Q: The target is a YARHG domain-containing protein from Butyrivibrio, possibly just one domain of it.

Target sequence: MTEADLMWLSAQELTYARNEIYARHGFIFKSDELNEYFGSKSWYYPNPEFDGTLYGIEKSNALFIKDYQEKYNLQYKPN

Starting nanobody (VHH): QVQLQESGGGLVQPGGSLRLSCAASGRTDSNYPMGWFRQAPGKGREFVASIGANEAVTDYTDSVKGRFTISRDNAKNTMYLQMNNLKPEDTATYYCARKGALSLSPGYEALAHWGQGTQVTVSS

The predicted pose of the binder on its target:
């Protein structure tokens, strides 16, 4: 993952892209906005046993997006 | 619905300068990524320059690096392309494009909004 991959995303889209990594493991969000967005996806299956811990490339990608958002002040707070 | 309008094109001699503007109107949210593309007669449309949601994030095709500068004024919902040291090879219709709402696809293939174009002609 590179900054070129992310430059065409808005702050909201970056937040959604970062959180999709968690959603694909069934993460249950506290945000109503994220629960509504990912809850509409046919691939989303809530998993209360998933504690949010990421490993390997998924961890690296989630951190890369977070660091990119901090570097360029592109934070977005979902409701 | 977002509408984009380019302006600032014209006829200029080699070595000259032009500044293109792309004004966004309609239901605009600030801070969407935007870019400039160009198309010469008989050729495909090619990428020229892009600017991210943060104005410090920019990219250029190699043939315009050092000559063209992309910028934006989010308060005016306007993107600019300063074109210096223009060459006959820069002759084209220039289009601005903007990333639409909520697309997680990487790159510029998901550009949703395009202007009608402004002609730039570099000729002696």
């Amino acid at each position: 993952m590179t900054e070129a991959d992310l430059m065409w995303l808005s702050a909201q889209e970056l937040t959604y892209a970062r959180n999709e990594i968690y959603a694909r493991h069934g993460f249950i969000f506290k945000s109503d906005e994220l629960n509504e967005y990912f809850g509409s996806k046919s691939w989303y299956y809530p998993n209360p046993e998933f504690d949010g811990t990421l490993y390997g490339i998924e961890k690296s990608n989630a951190l890369f997006i977070k660091d990119y958002q901090e570097k360029y002040n592109l934070q977005y707070k979902p409701n | 619905q977002v509408q984009l309008q380019e302006s600032g094109g014209g006829l200029v001699q080699p070595g000259g300068s032009l500044r293109l503007s792309c004004a966004a109107s309609g239901r605009t949210d600030s801070n969407y990524p935007m870019g400039w593309f160009r198309q010469a007669p008989g050729k495909g449309r090619e990428f020229v320059a892009s600017i991210g949601a943060n104005e410090a994030v920019t990219d250029y095709t190699d043939s315009v690096k050092g000559r063209f500068t992309i910028s934006r004024d989010n308060a005016k919902n306007t993107m600019y392309l300063q074109m210096n040291n223009l060459k006959p090879e820069d002759t084209a219709t220039y289009y601005c494009a903007r990333k639409g709402a909520l697309s997680l696809s990487p790159g510029y293939e998901a550009l949703a909004h395009w202007g009608q174009g402004t002609q730039v002609t570099v000729s002696s």

A: Every structure and every effect on binding described here comes from computation, not from measurement.

Q: With each chain numbered sequentially, the first mutation is the binder's L102K, in CDR3. The leucine rests against the target's Q12, E13, Y16 and Y37. What does lysine do?

A: It is predicted to be very harmful, and the starting design remains the incumbent, the best so far. No reliable pose emerges. Although the target's E13 offers a negative charge, this helical patch probably prefers a nonpolar side chain against its tyrosines.

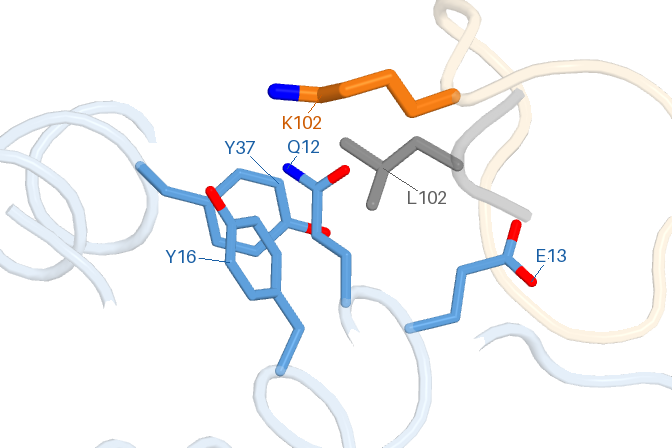
L102K laid onto the earlier pose, with the old side chain gray, the new one orange, and target Q12, E13, Y16 and Y37 blue. Dashes in these pictures mark polar contacts in a single prediction; some don't hold up in repeat predictions, and the text doesn't count them.

Q: What about I51F with G52S, in CDR2? Both original residues only graze the target's M7.

A: This design is expected to be a weaker binder. Its placement is uncertain, so there are no new contacts to read. Both mutations add bulk, but their effects can't be separated.

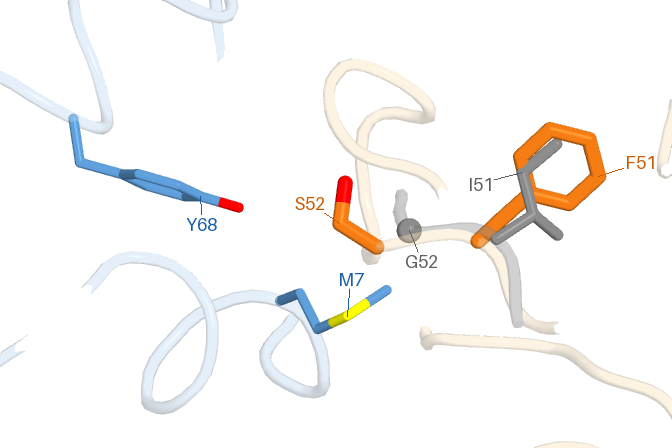
I51F and G52S laid onto the earlier pose, near target M7 and Y68.

Q: The binder's N54, also in CDR2, hydrogen-bonds to the backbone of target Y72 and lies against Y72 and L74. How does N54I fare?

A: It is predicted to be very harmful, leaving no dependable pose. Isoleucine might suit those hydrophobic neighbors, but its side chain can't form the hydrogen bond, which likely matters more.

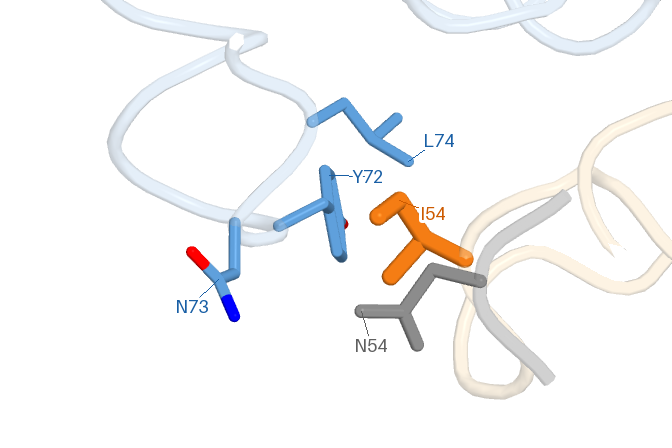
N54I superimposed on the earlier pose, with target Y72, N73 and L74.

Q: And V57I? This CDR2 valine sits against the target's M7 and Y72.

A: The design is expected to be a stronger binder and becomes the incumbent. Isoleucine keeps those contacts and also reaches the target's Y68. Its extra carbon plausibly fills spare room among the methionine and the aromatic rings.

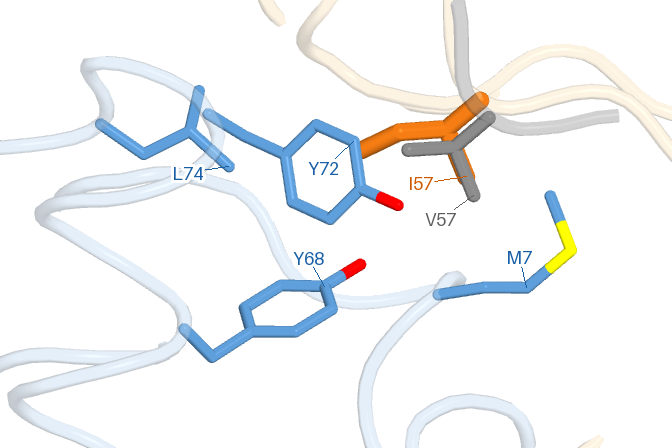
V57I among target M7, Y68, Y72 and L74.

Q: On that background come N54E, L102S and P106S. The asparagine bonds to target Y72, the leucine covers the patch around target Y16, and the CDR3 proline brushes target D5. What happens?

A: Together they are predicted to be very harmful, and the binder can't be placed with confidence. Losing both the amide and the leucine's nonpolar surface could explain it, though no single mutation can be blamed.

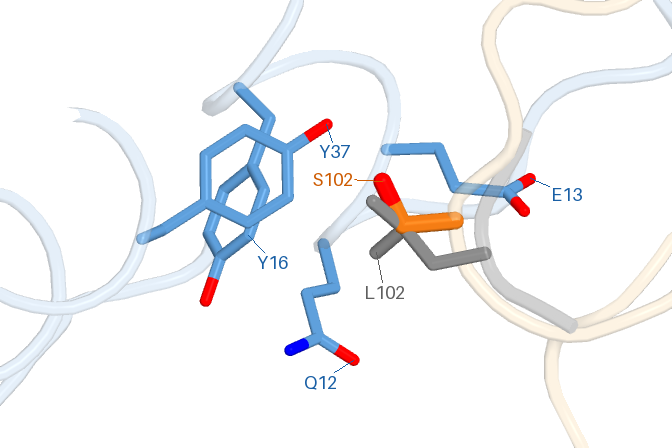
L102S laid onto the earlier pose, beside target Q12, E13, Y16 and Y37.

Q: What does I51W do alone, given that the isoleucine hardly meets the target's M7?

A: A weaker binder is expected. Tryptophan finds no consistent target contact, and the binder's N54 stops packing against target Y72. The large ring may disturb the shape of CDR2.

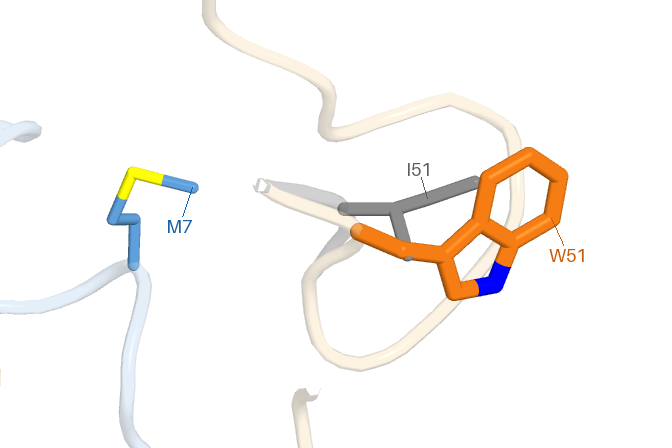
I51W, shown with target M7.

Q: Next is G35R with L102G. The CDR1 glycine skims target W8, while the leucine contacts target Q12, E13, Y16 and Y37. How does the pair do?

A: It is predicted to be very harmful, with no trustworthy pose. Glycine strips away the leucine's side chain, and arginine may crowd the target's W8. Either or both could be responsible.

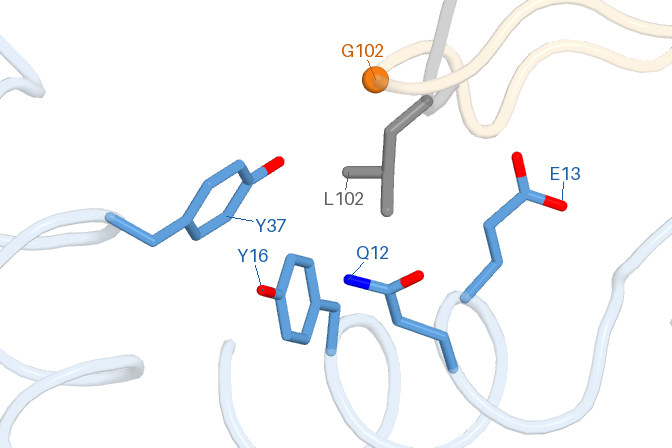
L102G, facing target Q12, E13, Y16 and Y37.

Q: How about G52N, at the glycine that lightly touches target M7?

A: This design is expected to be a much weaker binder. No clear pose is available to explain why. Glycine may be allowing a close approach or a backbone shape that asparagine can't match.

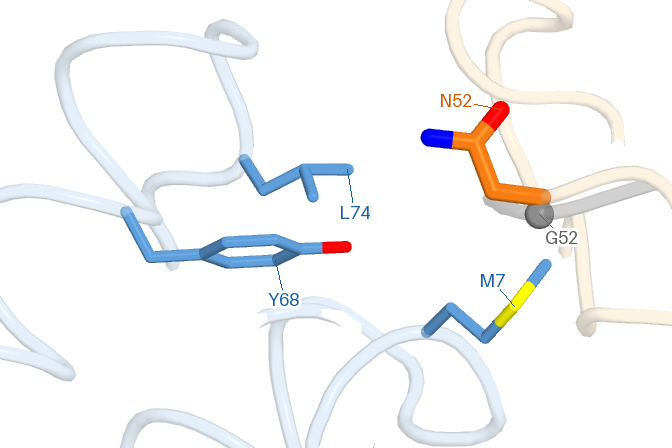
G52N near target M7, Y68 and L74.

Q: In CDR3, K99 forms a salt bridge with target E13 and a hydrogen bond to the backbone of target W8. What comes of K99Y?

A: The mutation is predicted to be very harmful, and the binding arrangement becomes uncertain. Tyrosine has no positive charge to pair with the glutamate, and its rigid ring probably can't reproduce lysine's reach to the backbone.

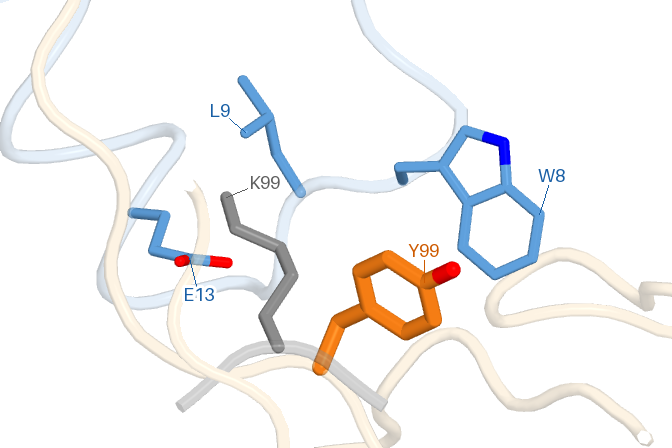
K99Y with target W8, L9 and E13.

Q: What if I51L, S105L and G107S come together? The old residues have only glancing contact with target M7, L9 and W8, respectively.

A: The design is expected to be a weaker binder. Its L51 has no steady contact, while L105 and S107 remain marginal. The binder's D59 gains packing against target M7, and its K99 against target W8, so the contacts don't account for the decline.

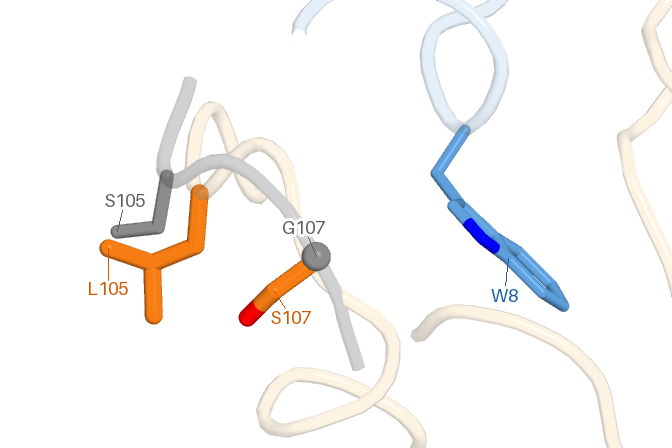
G107S and S105L, shown with target W8.

Q: And P106N alone, where the proline just reaches the target's D5?

A: It is predicted to be harmful. Asparagine does settle against D5, and the binder's K99 adds packing with target W8. Perhaps losing proline's restraint on CDR3 costs more than these contacts return.

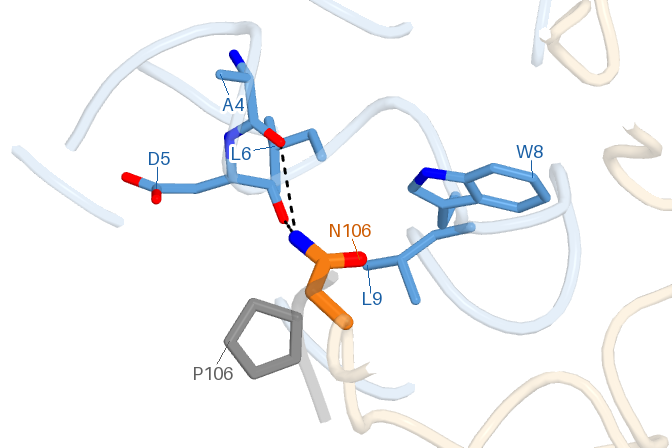
P106N alongside target A4, D5, L6, W8 and L9.

Q: N54Y puts an aromatic ring where asparagine touches target Y72 and bonds to its backbone. What is the result?

A: A much weaker binder is expected, without a credible pose. Tyrosine can donate a hydrogen bond, but from much farther out. Taken with the isoleucine result, this suggests that the site favors a short amide.

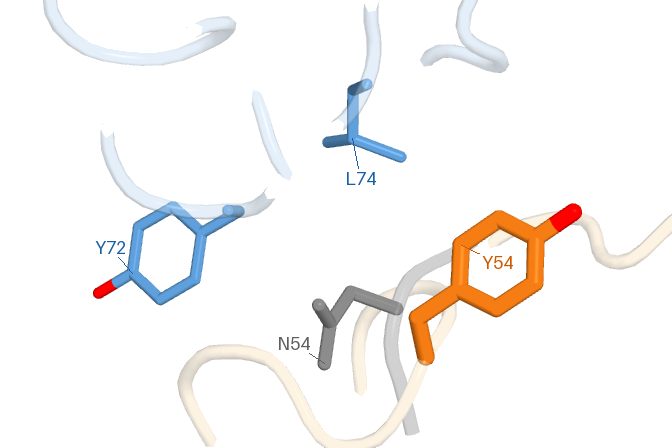
N54Y next to target Y72 and L74.

Q: G52A adds just a methyl group to the glycine at the edge of target M7. How does that go?

A: It is predicted to be very harmful, and the binder's position is unresolved. Alanine, asparagine and the earlier design containing serine all fare poorly, which suggests a need for glycine's small size or flexibility.

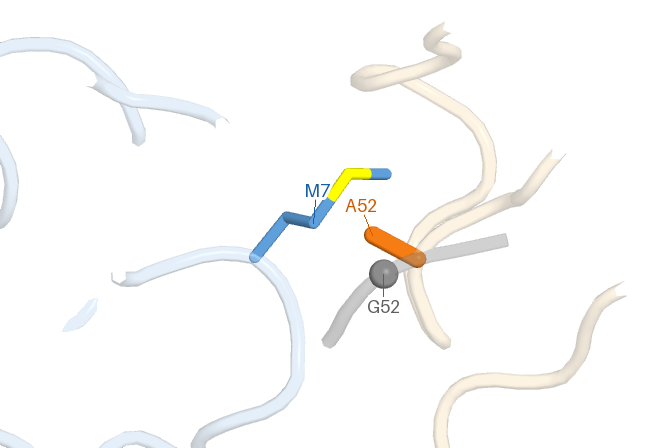
G52A beside target M7.

Q: Now take P33L, N54Y and G107I. The CDR1 proline lies against target W8, L9 and S10, the asparagine bonds to target Y72, and the glycine grazes target W8. What follows?

A: This design is expected to be a much weaker binder and has no reliable pose. N54Y already carries a large predicted penalty alone, so little can be learned about the other mutations.

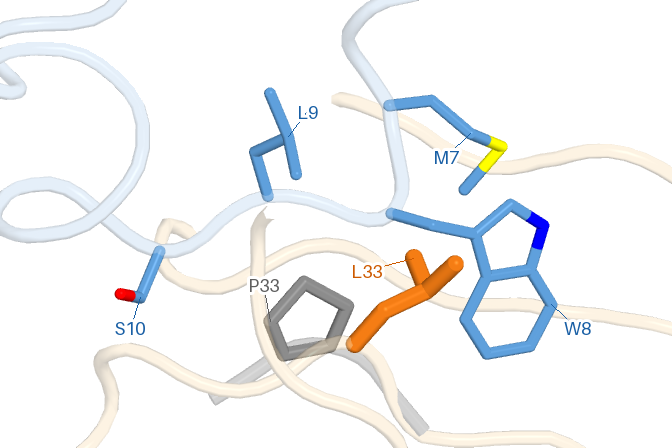
P33L laid onto the earlier pose, with target M7, W8, L9 and S10.

Q: What about L102T, putting threonine in place of the leucine against target Q12, E13, Y16 and Y37?

A: It is predicted to be very harmful, with no convincing placement. Threonine is shorter and more polar. Like the designs carrying lysine, serine or glycine here, it points to a need for a sizable hydrophobic side chain.

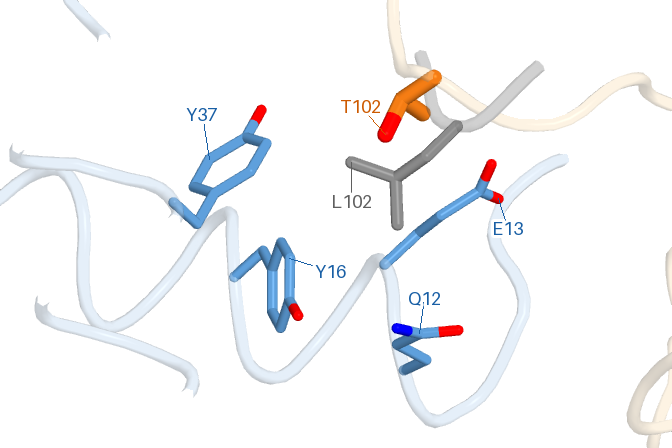
L102T superimposed on the earlier pose, by target Q12, E13, Y16 and Y37.

Q: How do Y32Q and G107D fare? In the incumbent, the CDR1 tyrosine only brushes target S10, and the glycine does the same to target W8.

A: The pair is predicted to be helpful and joins V57I in a new incumbent. The binder's Q32 lightly touches target S10 and E13, while its D107 has no persistent target contact. These contacts don't explain the gain, and neither mutation can take the credit alone.

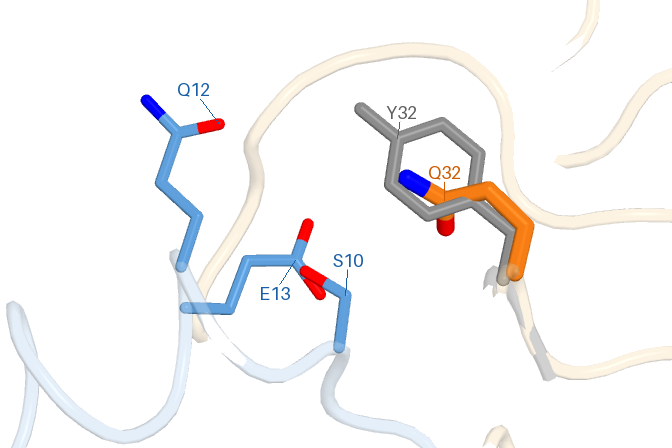
Y32Q near target S10, Q12 and E13.

Q: What does G35H do to that design? The glycine makes only faint contact with target W8.

A: The result is expected to be a much weaker binder, and its pose is unclear. As with the design containing arginine here, there may be too little room for a large side chain.

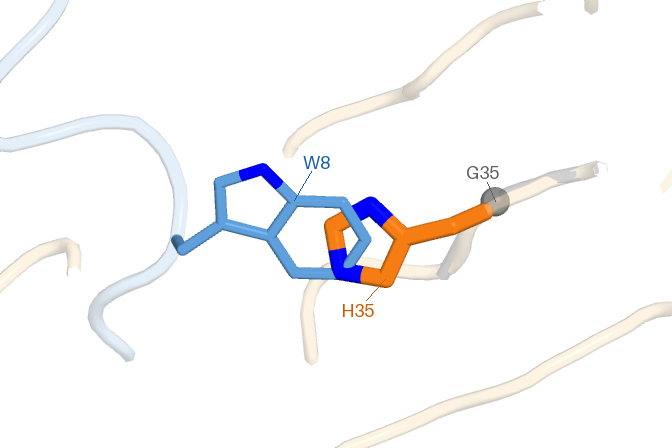
G35H laid onto the earlier pose, beside target W8.

Q: Consider S50A, A101P and L104F. The CDR2 serine sits against target M7 and W8. In CDR3, the alanine skims target E13, and the leucine lies on target E13, Y16 and A17. What is the outcome?

A: This design is expected to be a stronger binder and takes over as the incumbent. The binder's A50 and P101 keep their predecessors' contacts, while F104 now meets target L9 and E13. The binder's A56 gains contact with target Y72. Hydrogen bonds are lost from binder K99 to the target's W8 backbone, and from the binder's S103 backbone to target E13. Better nonpolar packing or a stiffer CDR3 may outweigh those losses, but the mutations' separate shares are unknown.

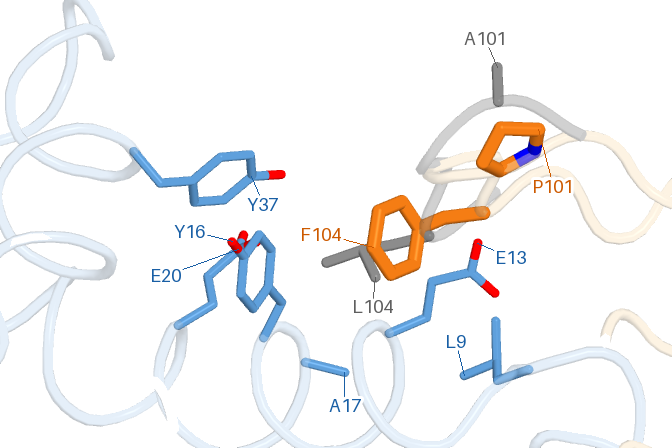
L104F and A101P with target L9, E13, Y16, A17, E20 and Y37.

Q: And A50V, Y108H and L111F? The alanine contacts target M7 and W8, and the CDR3 tyrosine and leucine both press against that same tryptophan.

A: The combination is predicted to be very harmful. The binder's V50 and H108 still touch W8, but V50 loses target M7 and F111 has no stable contact. Binder P33, A56 and I57 part from target L9, Y72 and Y68, respectively. The hydrogen bonds from binder K99 and S103 return, and its D59 meets W8, yet that doesn't compensate. Reshaping the pocket around the tryptophan probably shifts the wider interface.

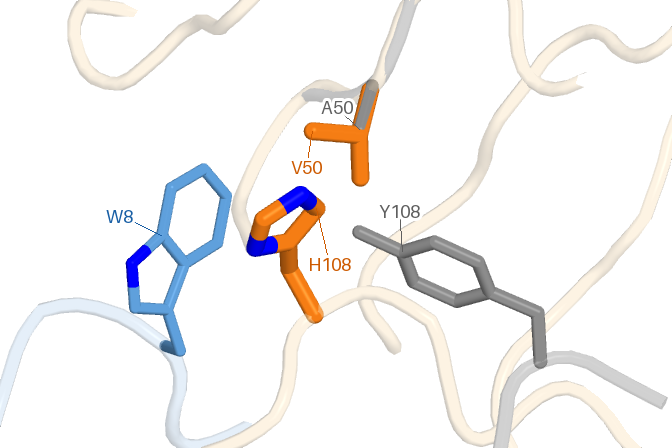
A50V and Y108H around target W8, with the old binder laid onto the new pose.

Q: Which design is the best overall?

A: It is the incumbent carrying Y32Q, S50A, V57I, A101P, L104F and G107D, which is expected to be a much stronger binder than the starting nanobody. Its interface is predicted with confidence.

Its sequence: QVQLQESGGGLVQPGGSLRLSCAASGRTDSNQPMGWFRQAPGKGREFVAAIGANEAITDYTDSVKGRFTISRDNAKNTMYLQMNNLKPEDTATYYCARKGPLSFSPDYEALAHWGQGTQVTVSS

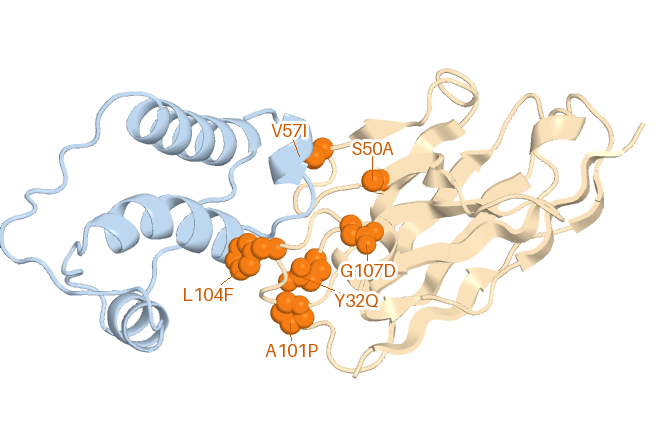
The whole final complex, with the target pale blue, the binder pale orange, and side chains that differ from the start as orange spheres.

Q: So what does this target want from a binder?

A: The predictions favor a close, largely nonpolar fit around the target's M7, W8 and L9. The binder's P33, A50, Y108 and L111 surround the tryptophan, and its F104 reaches the leucine. Isoleucine at binder position 57 spans target M7, Y68 and Y72, and it is the only gain traced to a single mutation. The other retained mutations are supported only as groups.

They also favor a hydrophobic leucine at binder position 102 against target Y16, a positive lysine at 99 paired with target E13, and asparagine's short amide at 54 for the backbone of target Y72.

They argue against adding side chains at the binder's G35 and G52, replacing its I51 or P106, making position 102 small or polar, and the combined swap of A50V, Y108H and L111F. In these models, a residue with little target contact can still be hard to replace, and overall fit seems to count for more than an added contact or hydrogen bond.